The target, an HTH hxlR-type domain-containing protein from Bacteroidota: MLQKCKEDQQLSISQKNLTTNIIQMKEAKCPAEELLKSIAGKWKPQILKLAIDNPIRFNALLRQLEGATKQAIATALKELETEGILSKETIKLKPLHIEYSLTEKGKKIIPLLQQLEDF

The starting binder, a nanobody: ELQLVESGGGLVQAGGSLTVSCAASGRRDFVLSVGWSRQAPGKERELVAGIQLFRGTIYADTVKGRFTISRDNAKNTLYLQMNSLKPEDTAMYYCAAKAFSPRLGPRIYWGQGTQVTVSG

Predicted starting complex, target first:
């Protein structure tokens, strides 16, 4: 059955139906689709996983993400920050210490990904 | 497009061991989980073991303690070590990957399968 974003939102609005939207993604679940588009890209899901419990740092990602280049990680972090999924905070300047943390938008993506990973 | 090719199936005696492998080629930007399912004749395909990005390693109750899933990211290869094999483990074993792309949404990719036959 084809469902459009407006029809699907009206059908699901009282439930905050991210799960329903995921199950029916082929039928244009606009809110879930927009969230998933923002994390489509190399290294982004792994970075999100590592940010769940604690803020993360660039050098820690370099060590933890086997095969990732400095440029790939920097690009992923910048894109996640631009999309409002991570926030960047300078903790101190001397020595320079920058952390990235999940925003409220970023935290909403985690359960969506967890539902999608099931077979 | 992601392609999965299984190998390592064969005939083995009950109580024996066997490792099946799954080589992945063709990159997808966003793989959430990889795993093994099996299908015996006349039965539905069932999940055997998986490695999920967020929930980690999972096993069906029927194989816990006997089967071990692992992967080698450098070789893009997924393994299933099967120990203490039983005749009821006889099935076609399929490698699977669940991936998401912004254009196509979530998709599951299957290999061709490799036959495991356990004789008593």
């Amino acid at each position: 059955m084809l469902q459009k974003c407006k029809e699907d939102q009206q059908l699901s609005i009282s439930q905050k139906n991210l799960t329903t939207n995921i199950i029916q993604m082929k039928e244009a679940k606009c809110p879930a689709e927009e969230l998933l588009k923002s994390i489509a890209g190399k290294w982004k899901p792994q970075i999100l996983k590592l940010a769940i419990d604690n803020p993360i740092r660039f050098n820690a990602l370099l060590r933890q993400l086997e095969g990732a280049t400095k440029q790939a990680i920097a690009t992923a972090l910048k894109e996640l920050e631009t999309e409002g999924i991570l926030s960047k905070e300078t903790i101190k300047l001397k020595p320079l210490h920058i952390e990235y943390s999940l925003t409220e938008k970023g935290k909403k993506i985690i359960p969506l990904l967890q539902q999608l990973e099931d077979f | 497009e992601l392609q999965l090719v299984e190998s390592g199936g064969g005939l083995v005696q009950a109580g024996g061991s066997l490792t099946v492998s799954c080589a992945a080629s063709g990159r997808r930007d966003f793989v959430l989980s990889v795993g093994w399912s099996r299908q015996a004749p006349g039965k539905e395909r069932e999940l055997v073991a998986g490695i999920q990005l967020f929930r980690g390693t999972i096993y069906a109750d029927t194989v816990k303690g006997r089967f071990t899933i692992s992967r080698d990211n450098a070789k893009n290869t997924l393994y299933l070590q099967m120990n203490s094999l039983k005749p009821e483990d006889t099935a076609m074993y399929y490698c699977a990957a669940k991936a998401f792309s912004p254009r196509l949404g979530p998709r599951i990719y299957w290999g061709q399968g490799t036959q495991v036959t356990v004789s008593g």

The site joins two parts of the target: a helical region from L36 to I52, and a helix carrying L113 to E117 that ends in a short tail, D118 and F119. The nanobody's CDR1 lies across hydrophobic residues from both parts, CDR2 gathers around target E117, and CDR3 reaches from target L36 and A40 to the tail. Numbering is sequential along each chain and follows no antibody scheme.

All structures and outcomes here are computed, and none has been checked by experiment. Each trial modifies the baseline, the best design so far, and is judged against it.

## Trial 1: Positions 33, 35 and 98

Together, S33G, G35L and K98L score far below the baseline. Binder S33 hydrogen-bonds to the backbone of target E117, K98 does the same at target L116 and D118, and G35 grazes target F119. The variant cannot be placed reliably on the target. Lost hydrogen bonds or crowding near the tail could be responsible, but no single change can be blamed.

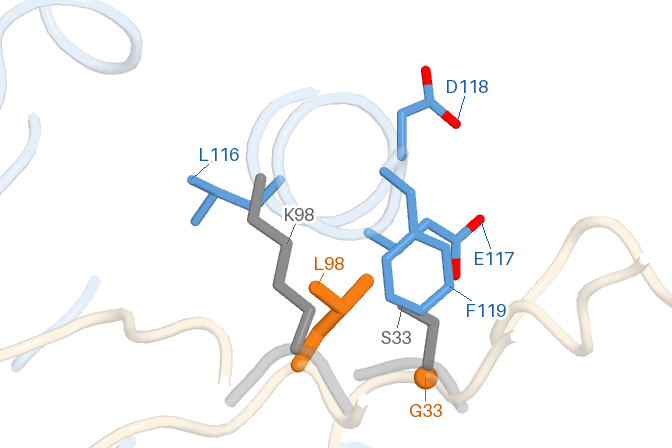
K98L and S33G overlaid on the baseline pose near target L116 to F119, with old side chains in gray, new ones in orange and target residues in blue. The close-ups each come from a single predicted structure, whose polar contacts are dashed; the text goes by what most predictions agree on, which may be fewer bonds.

## Trial 2: Position 102

P102E is predicted to be neutral and is not kept. Glutamate rests against target A40 as proline does, so this CDR3 contact does not appear to need the ring. Binder P106 also loses its contact with target L116, at no evident cost.

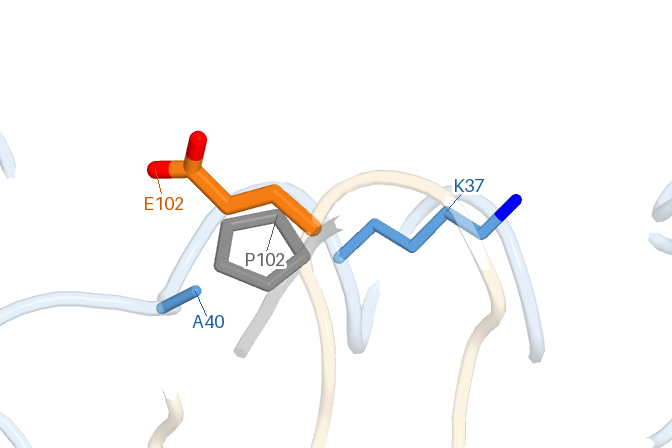
P102E beside target K37 and A40.

## Trial 3: Position 33

The S33Q variant is expected to be a weaker binder. Serine fits against target E117 and F119, whereas glutamine only brushes them and lacks the hydrogen bond to the E117 backbone. Binder Q52 also loses its hydrogen bonds to target E117 and D118. The longer side chain probably does not fit this space and disturbs its neighbours.

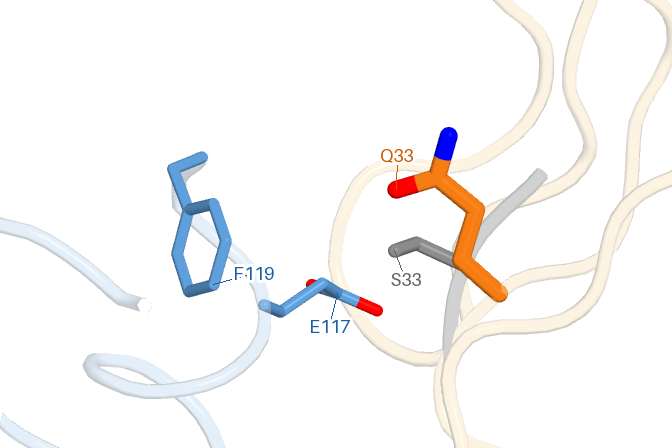
S33Q with target E117 and F119.

## Trial 4: Position 52

Q52Y scores about level with the baseline, which stays in place. This CDR2 residue gives up its hydrogen bonds to target E117 and D118, but the tyrosine still lies against E117 and now reaches F119. Either the added contact compensates, or those bonds contribute little.

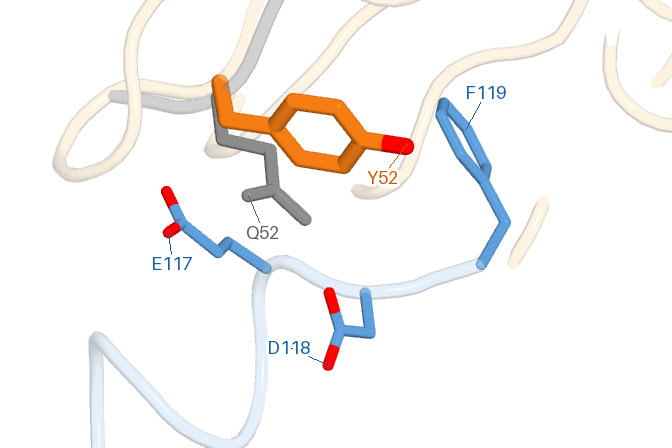
Q52Y among target E117, D118 and F119.

## Trial 5: Positions 33, 35 and 54

The combination of S33F, G35V and F54N is predicted to be strongly deleterious. No dependable model of the complex results. In the baseline, binder F54 spans both parts of the site, touching target K49, I52, I110, L113, Q114 and E117, a surface that a small, polar asparagine is unlikely to cover. S33F also adds bulk where glutamine fares poorly, so the cause remains open.

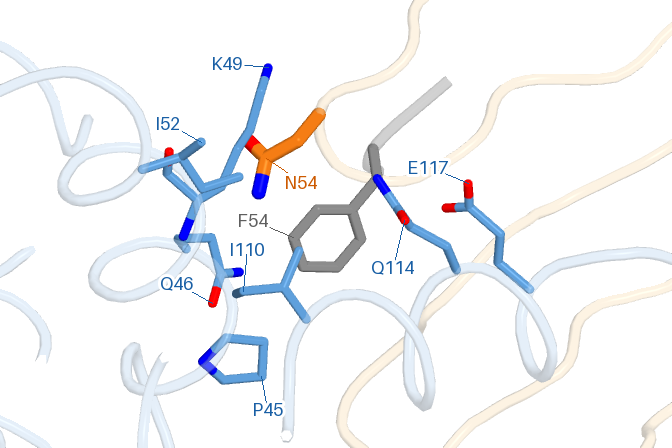
F54N overlaid on the baseline pose, with target residues including K49, I52, I110 and E117.

## Trial 6: Position 53

L53D scores far below the baseline. The leucine touches target P45 while its backbone hydrogen-bonds to target E117, and the variant has no reliable placement. Aspartate removes a hydrophobic contact and would bring a negative charge near that glutamate, either of which might unseat CDR2.

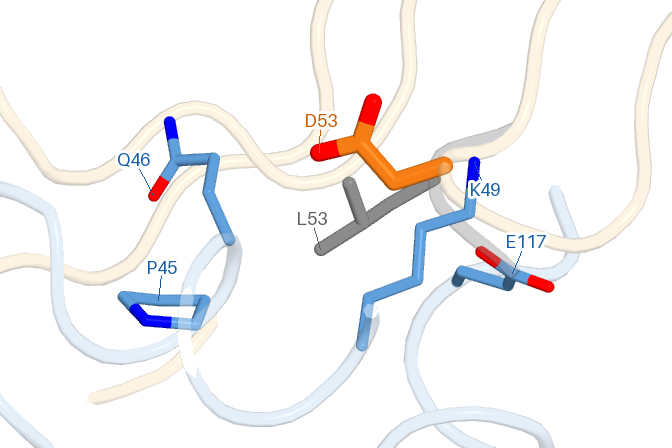
L53D overlaid on the baseline pose near target P45, Q46, K49 and E117.

## Trial 7: Position 55

R55A is predicted to be neutral, and arginine stays. Alanine loses the salt bridges to target E117 and D118 and the contacts with Q114, but the hydrogen bond from its own backbone to E117 survives. Salt bridges can add less than their appearance suggests, since charged groups must shed water to form them. New contacts from binder F100 to target I39 and A40 may also offset the loss.

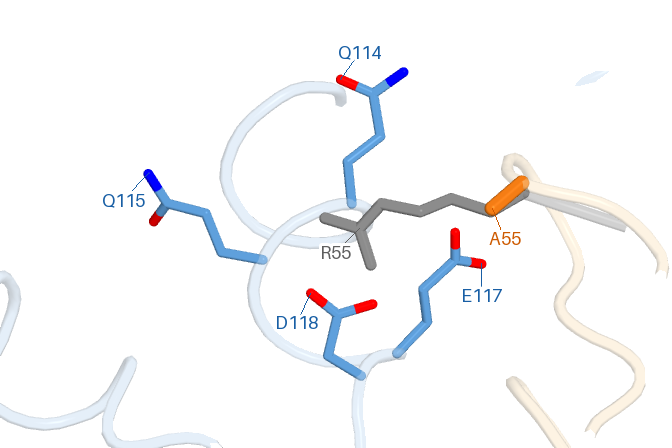
R55A next to target Q114, Q115, E117 and D118.

## Trial 8: Position 32

With L32K, the nanobody is expected to be a much weaker binder. This CDR1 leucine nestles against target L113, L116 and E117, and the lysine variant yields no trustworthy pose. Burying a charge beside the target's leucines probably costs more than any attraction to E117 could repay.

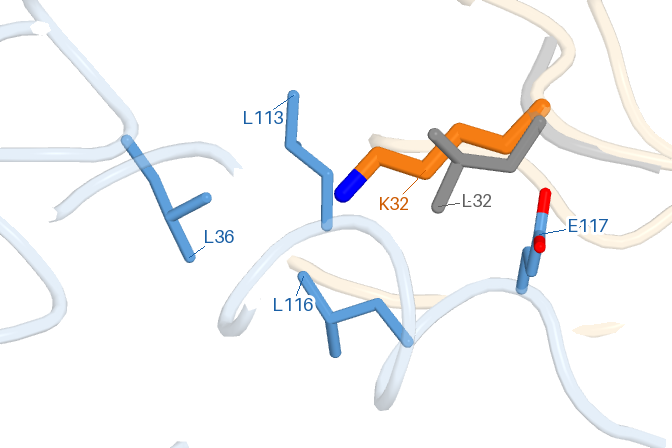
L32K overlaid on the baseline pose among target L36, L113, L116 and E117.

## Trial 9: Position 97

A97F scores about the same as the baseline and is set aside. Alanine and phenylalanine both make only glancing contact with target F119. A larger hydrophobic side chain seems to offer little when its extra surface does not meet the target.

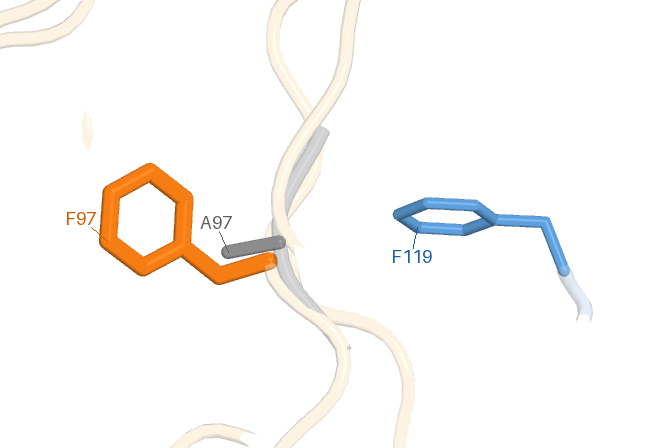
A97F near target F119.

## Trial 10: Position 106

P106L is predicted to be beneficial and joins the baseline. Proline touches target L116, whereas leucine lies against target L36. Binder F30 also gains target L36 and A40 while losing L113, and some CDR2 contacts lapse. Better coverage of the hydrophobic surface around target L36 plausibly outweighs these losses, though removing proline may also let CDR3 settle differently.

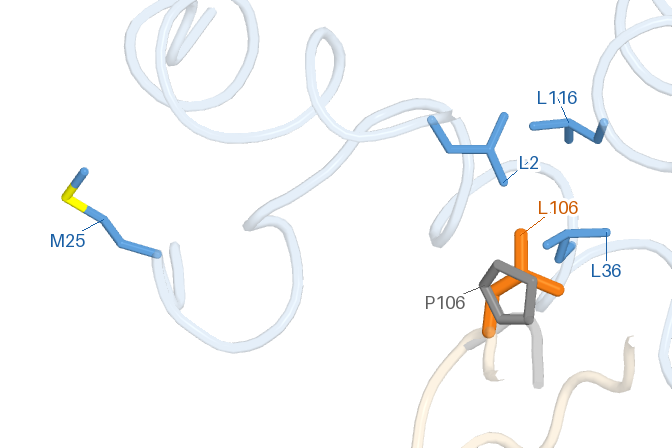
P106L with target L2, M25, L36 and L116.

## Trial 11: Position 34

V34Q scores level with the new baseline, so valine remains. Both residues merely skim target F119, and no other contacts shift. The interface seems to ask little of this side chain.

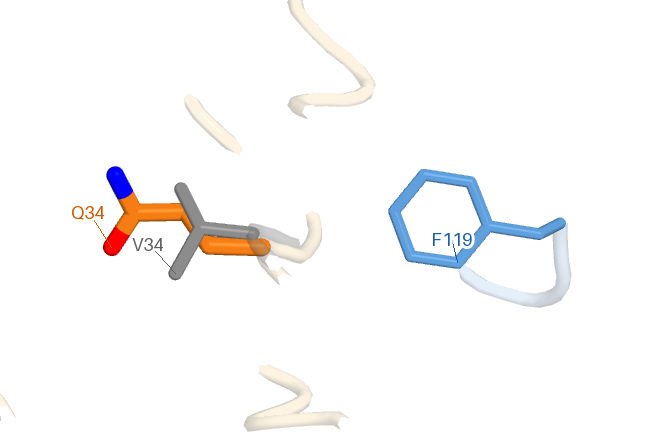
V34Q near target F119.

## Trial 12: Position 33

S33A is predicted to be neutral and is not carried forward. Alanine cannot make serine's hydrogen bond to the backbone of target E117, yet it stays snug against E117 and F119. Read alongside S33Q, this suggests that small size matters more here than the hydroxyl group.

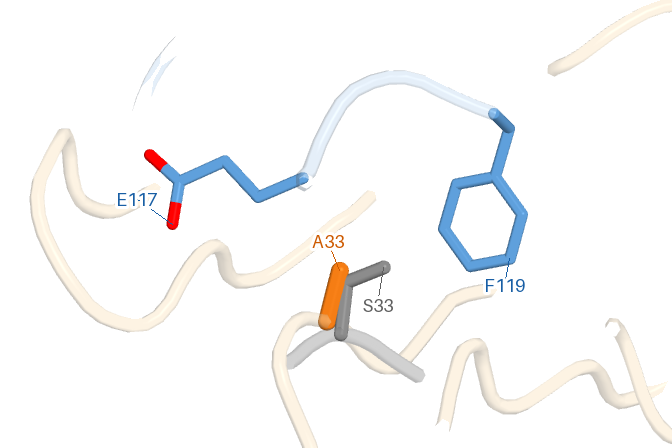
S33A against target E117 and F119.

## Trial 13: Positions 34, 54 and 106

A variant carrying V34I, F54Y and L106R is expected to be a far weaker binder. Its position on the target is uncertain, so only the old contacts offer clues. Arginine puts a charge where binder L106 meets target L36, and tyrosine adds a hydroxyl to a ring lodged among target K49, L113, Q114 and E117. Either looks more disruptive than V34I, but none of the three is tested alone.

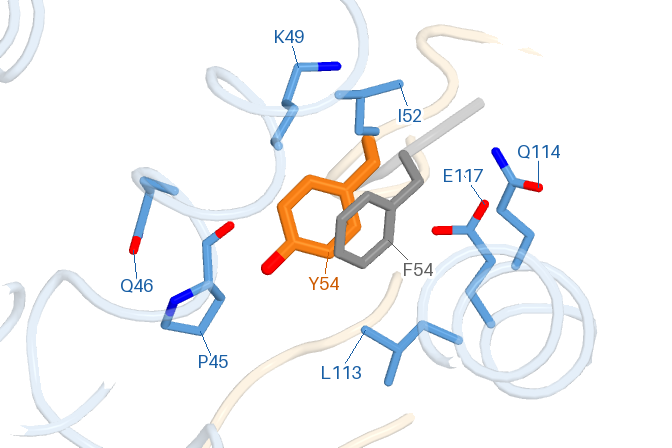
F54Y overlaid on the baseline pose, with target residues including K49, L113, Q114 and E117.

## Trial 14: Position 30

F30L scores above the baseline and is kept. Leucine retains the contacts with target I39, A40 and P45, and in this model loses the one with L36. A smaller, branched side chain may suit the surface better than a flat ring, but the contacts alone do not explain the gain.

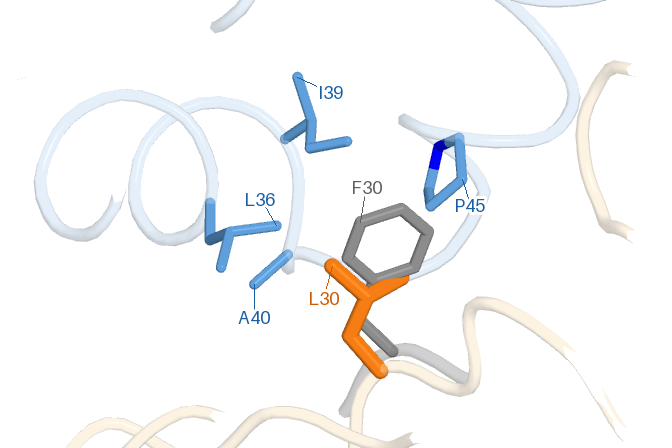
F30L facing target L36, I39, A40 and P45.

## Trial 15: Position 52

Q52R is predicted to be neutral, leaving the baseline unchanged. Arginine keeps the contact with target E117 but loses the hydrogen bond to D118, and it forms no salt bridge with either. As with Q52Y, glutamine's hydrogen bonding appears dispensable.

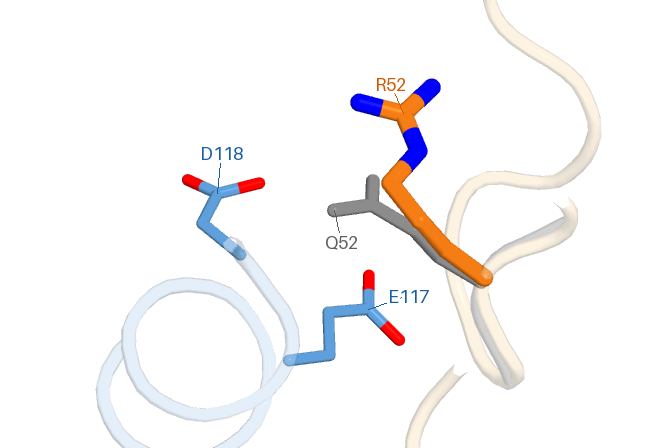
Q52R beside target E117 and D118.

## Trial 16: Positions 28, 52 and 102

With R28V, Q52R and P102E together, the design is expected to be a stronger binder, and all three enter the baseline. Binder position 28 has no persistent target contact before or after, and R52 again touches target E117 without bonding to D118. Binder P102 no longer has a steady partner, whereas E102 reaches target K37.

Glutamate near lysine is chemically reasonable, although no salt bridge is seen. Q52R alone is neutral, as is P102E on the starting design, and R28V is never tried alone, so the credit belongs to the set.

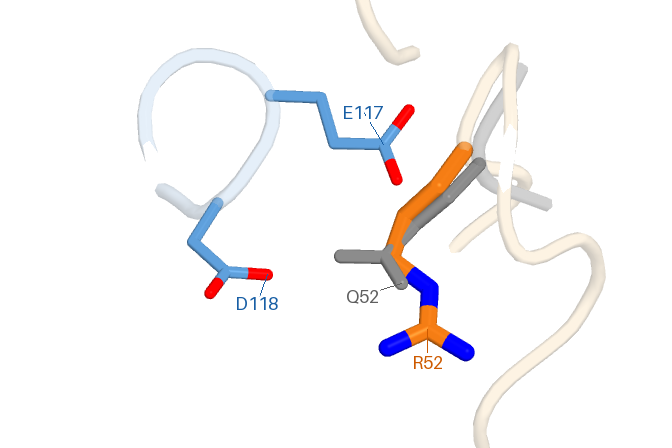
Q52R in the three-change variant, with target E117 and D118.

## Trial 17: Position 104

L104F scores about even with the baseline and is not adopted. Neither side chain holds a steady contact with the target, so the aromatic ring presumably has little to act on.

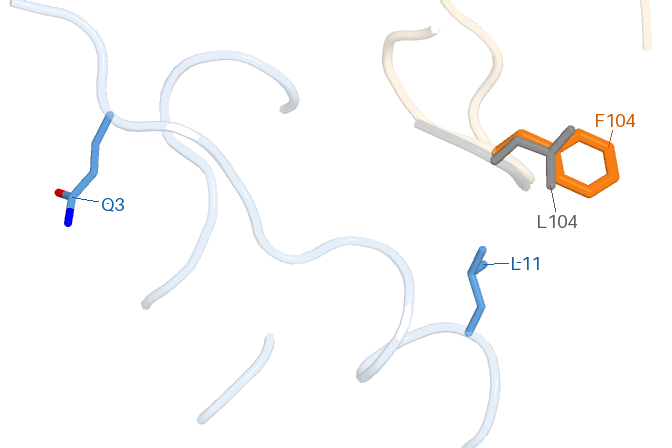
L104F shown with target Q3 and L11.

## Trial 18: Position 103

R103S is predicted to be neutral, and the baseline stands. Neither arginine nor serine engages the target consistently, which fits the indifference to size and charge at this point in CDR3.

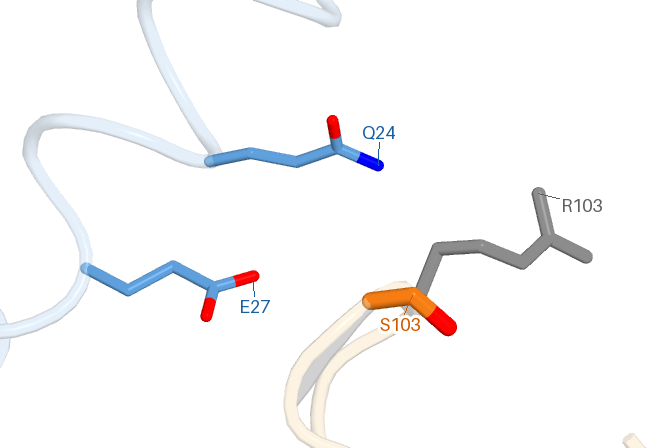
R103S with target Q24 and E27, the earlier binder overlaid on the new pose.

## What the predictions favor

The best design is that of trial 16, which carries R28V, F30L, Q52R, P102E and P106L. It scores far above the start, and its interface is modelled with confidence.

Its sequence: ELQLVESGGGLVQAGGSLTVSCAASGRVDLVLSVGWSRQAPGKERELVAGIRLFRGTIYADTVKGRFTISRDNAKNTLYLQMNSLKPEDTAMYYCAAKAFSERLGLRIYWGQGTQVTVSG

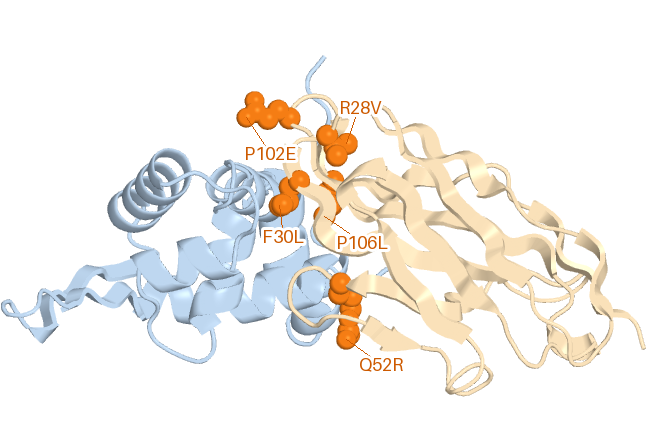
The whole final complex, with the target in pale blue, the binder in pale orange and the side chains that differ from the start as orange spheres.

The predictions favor hydrophobic side chains over the target's helical surface. Leucine is preferred to phenylalanine at binder position 30, facing target I39, A40 and P45, and to proline at 106, facing target L36. Binder L32 lies between the two parts of the site, touching target L36, L116 and E117. Binder L53 is best retained, and so is F54, although the latter is only ever replaced alongside other changes.

The polar side of the interface centres on target E117 and the tail. The backbone of binder residues 53 to 55 hydrogen-bonds to E117, while binder position 33 suits a small residue, serine or alanine, beside target F119. Binder K98 holds the backbone of target L116 and D118 and is sensible to keep, though its contribution is not isolated.

The clearest things to avoid are lysine at binder position 32, aspartate at 53 and bulk at 33, and by inference any charge buried against the hydrophobic surface. Binder positions 52, 55, 97, 103 and 104 tolerate the single changes tried, as do 34 and 102, and offer the most room for variation.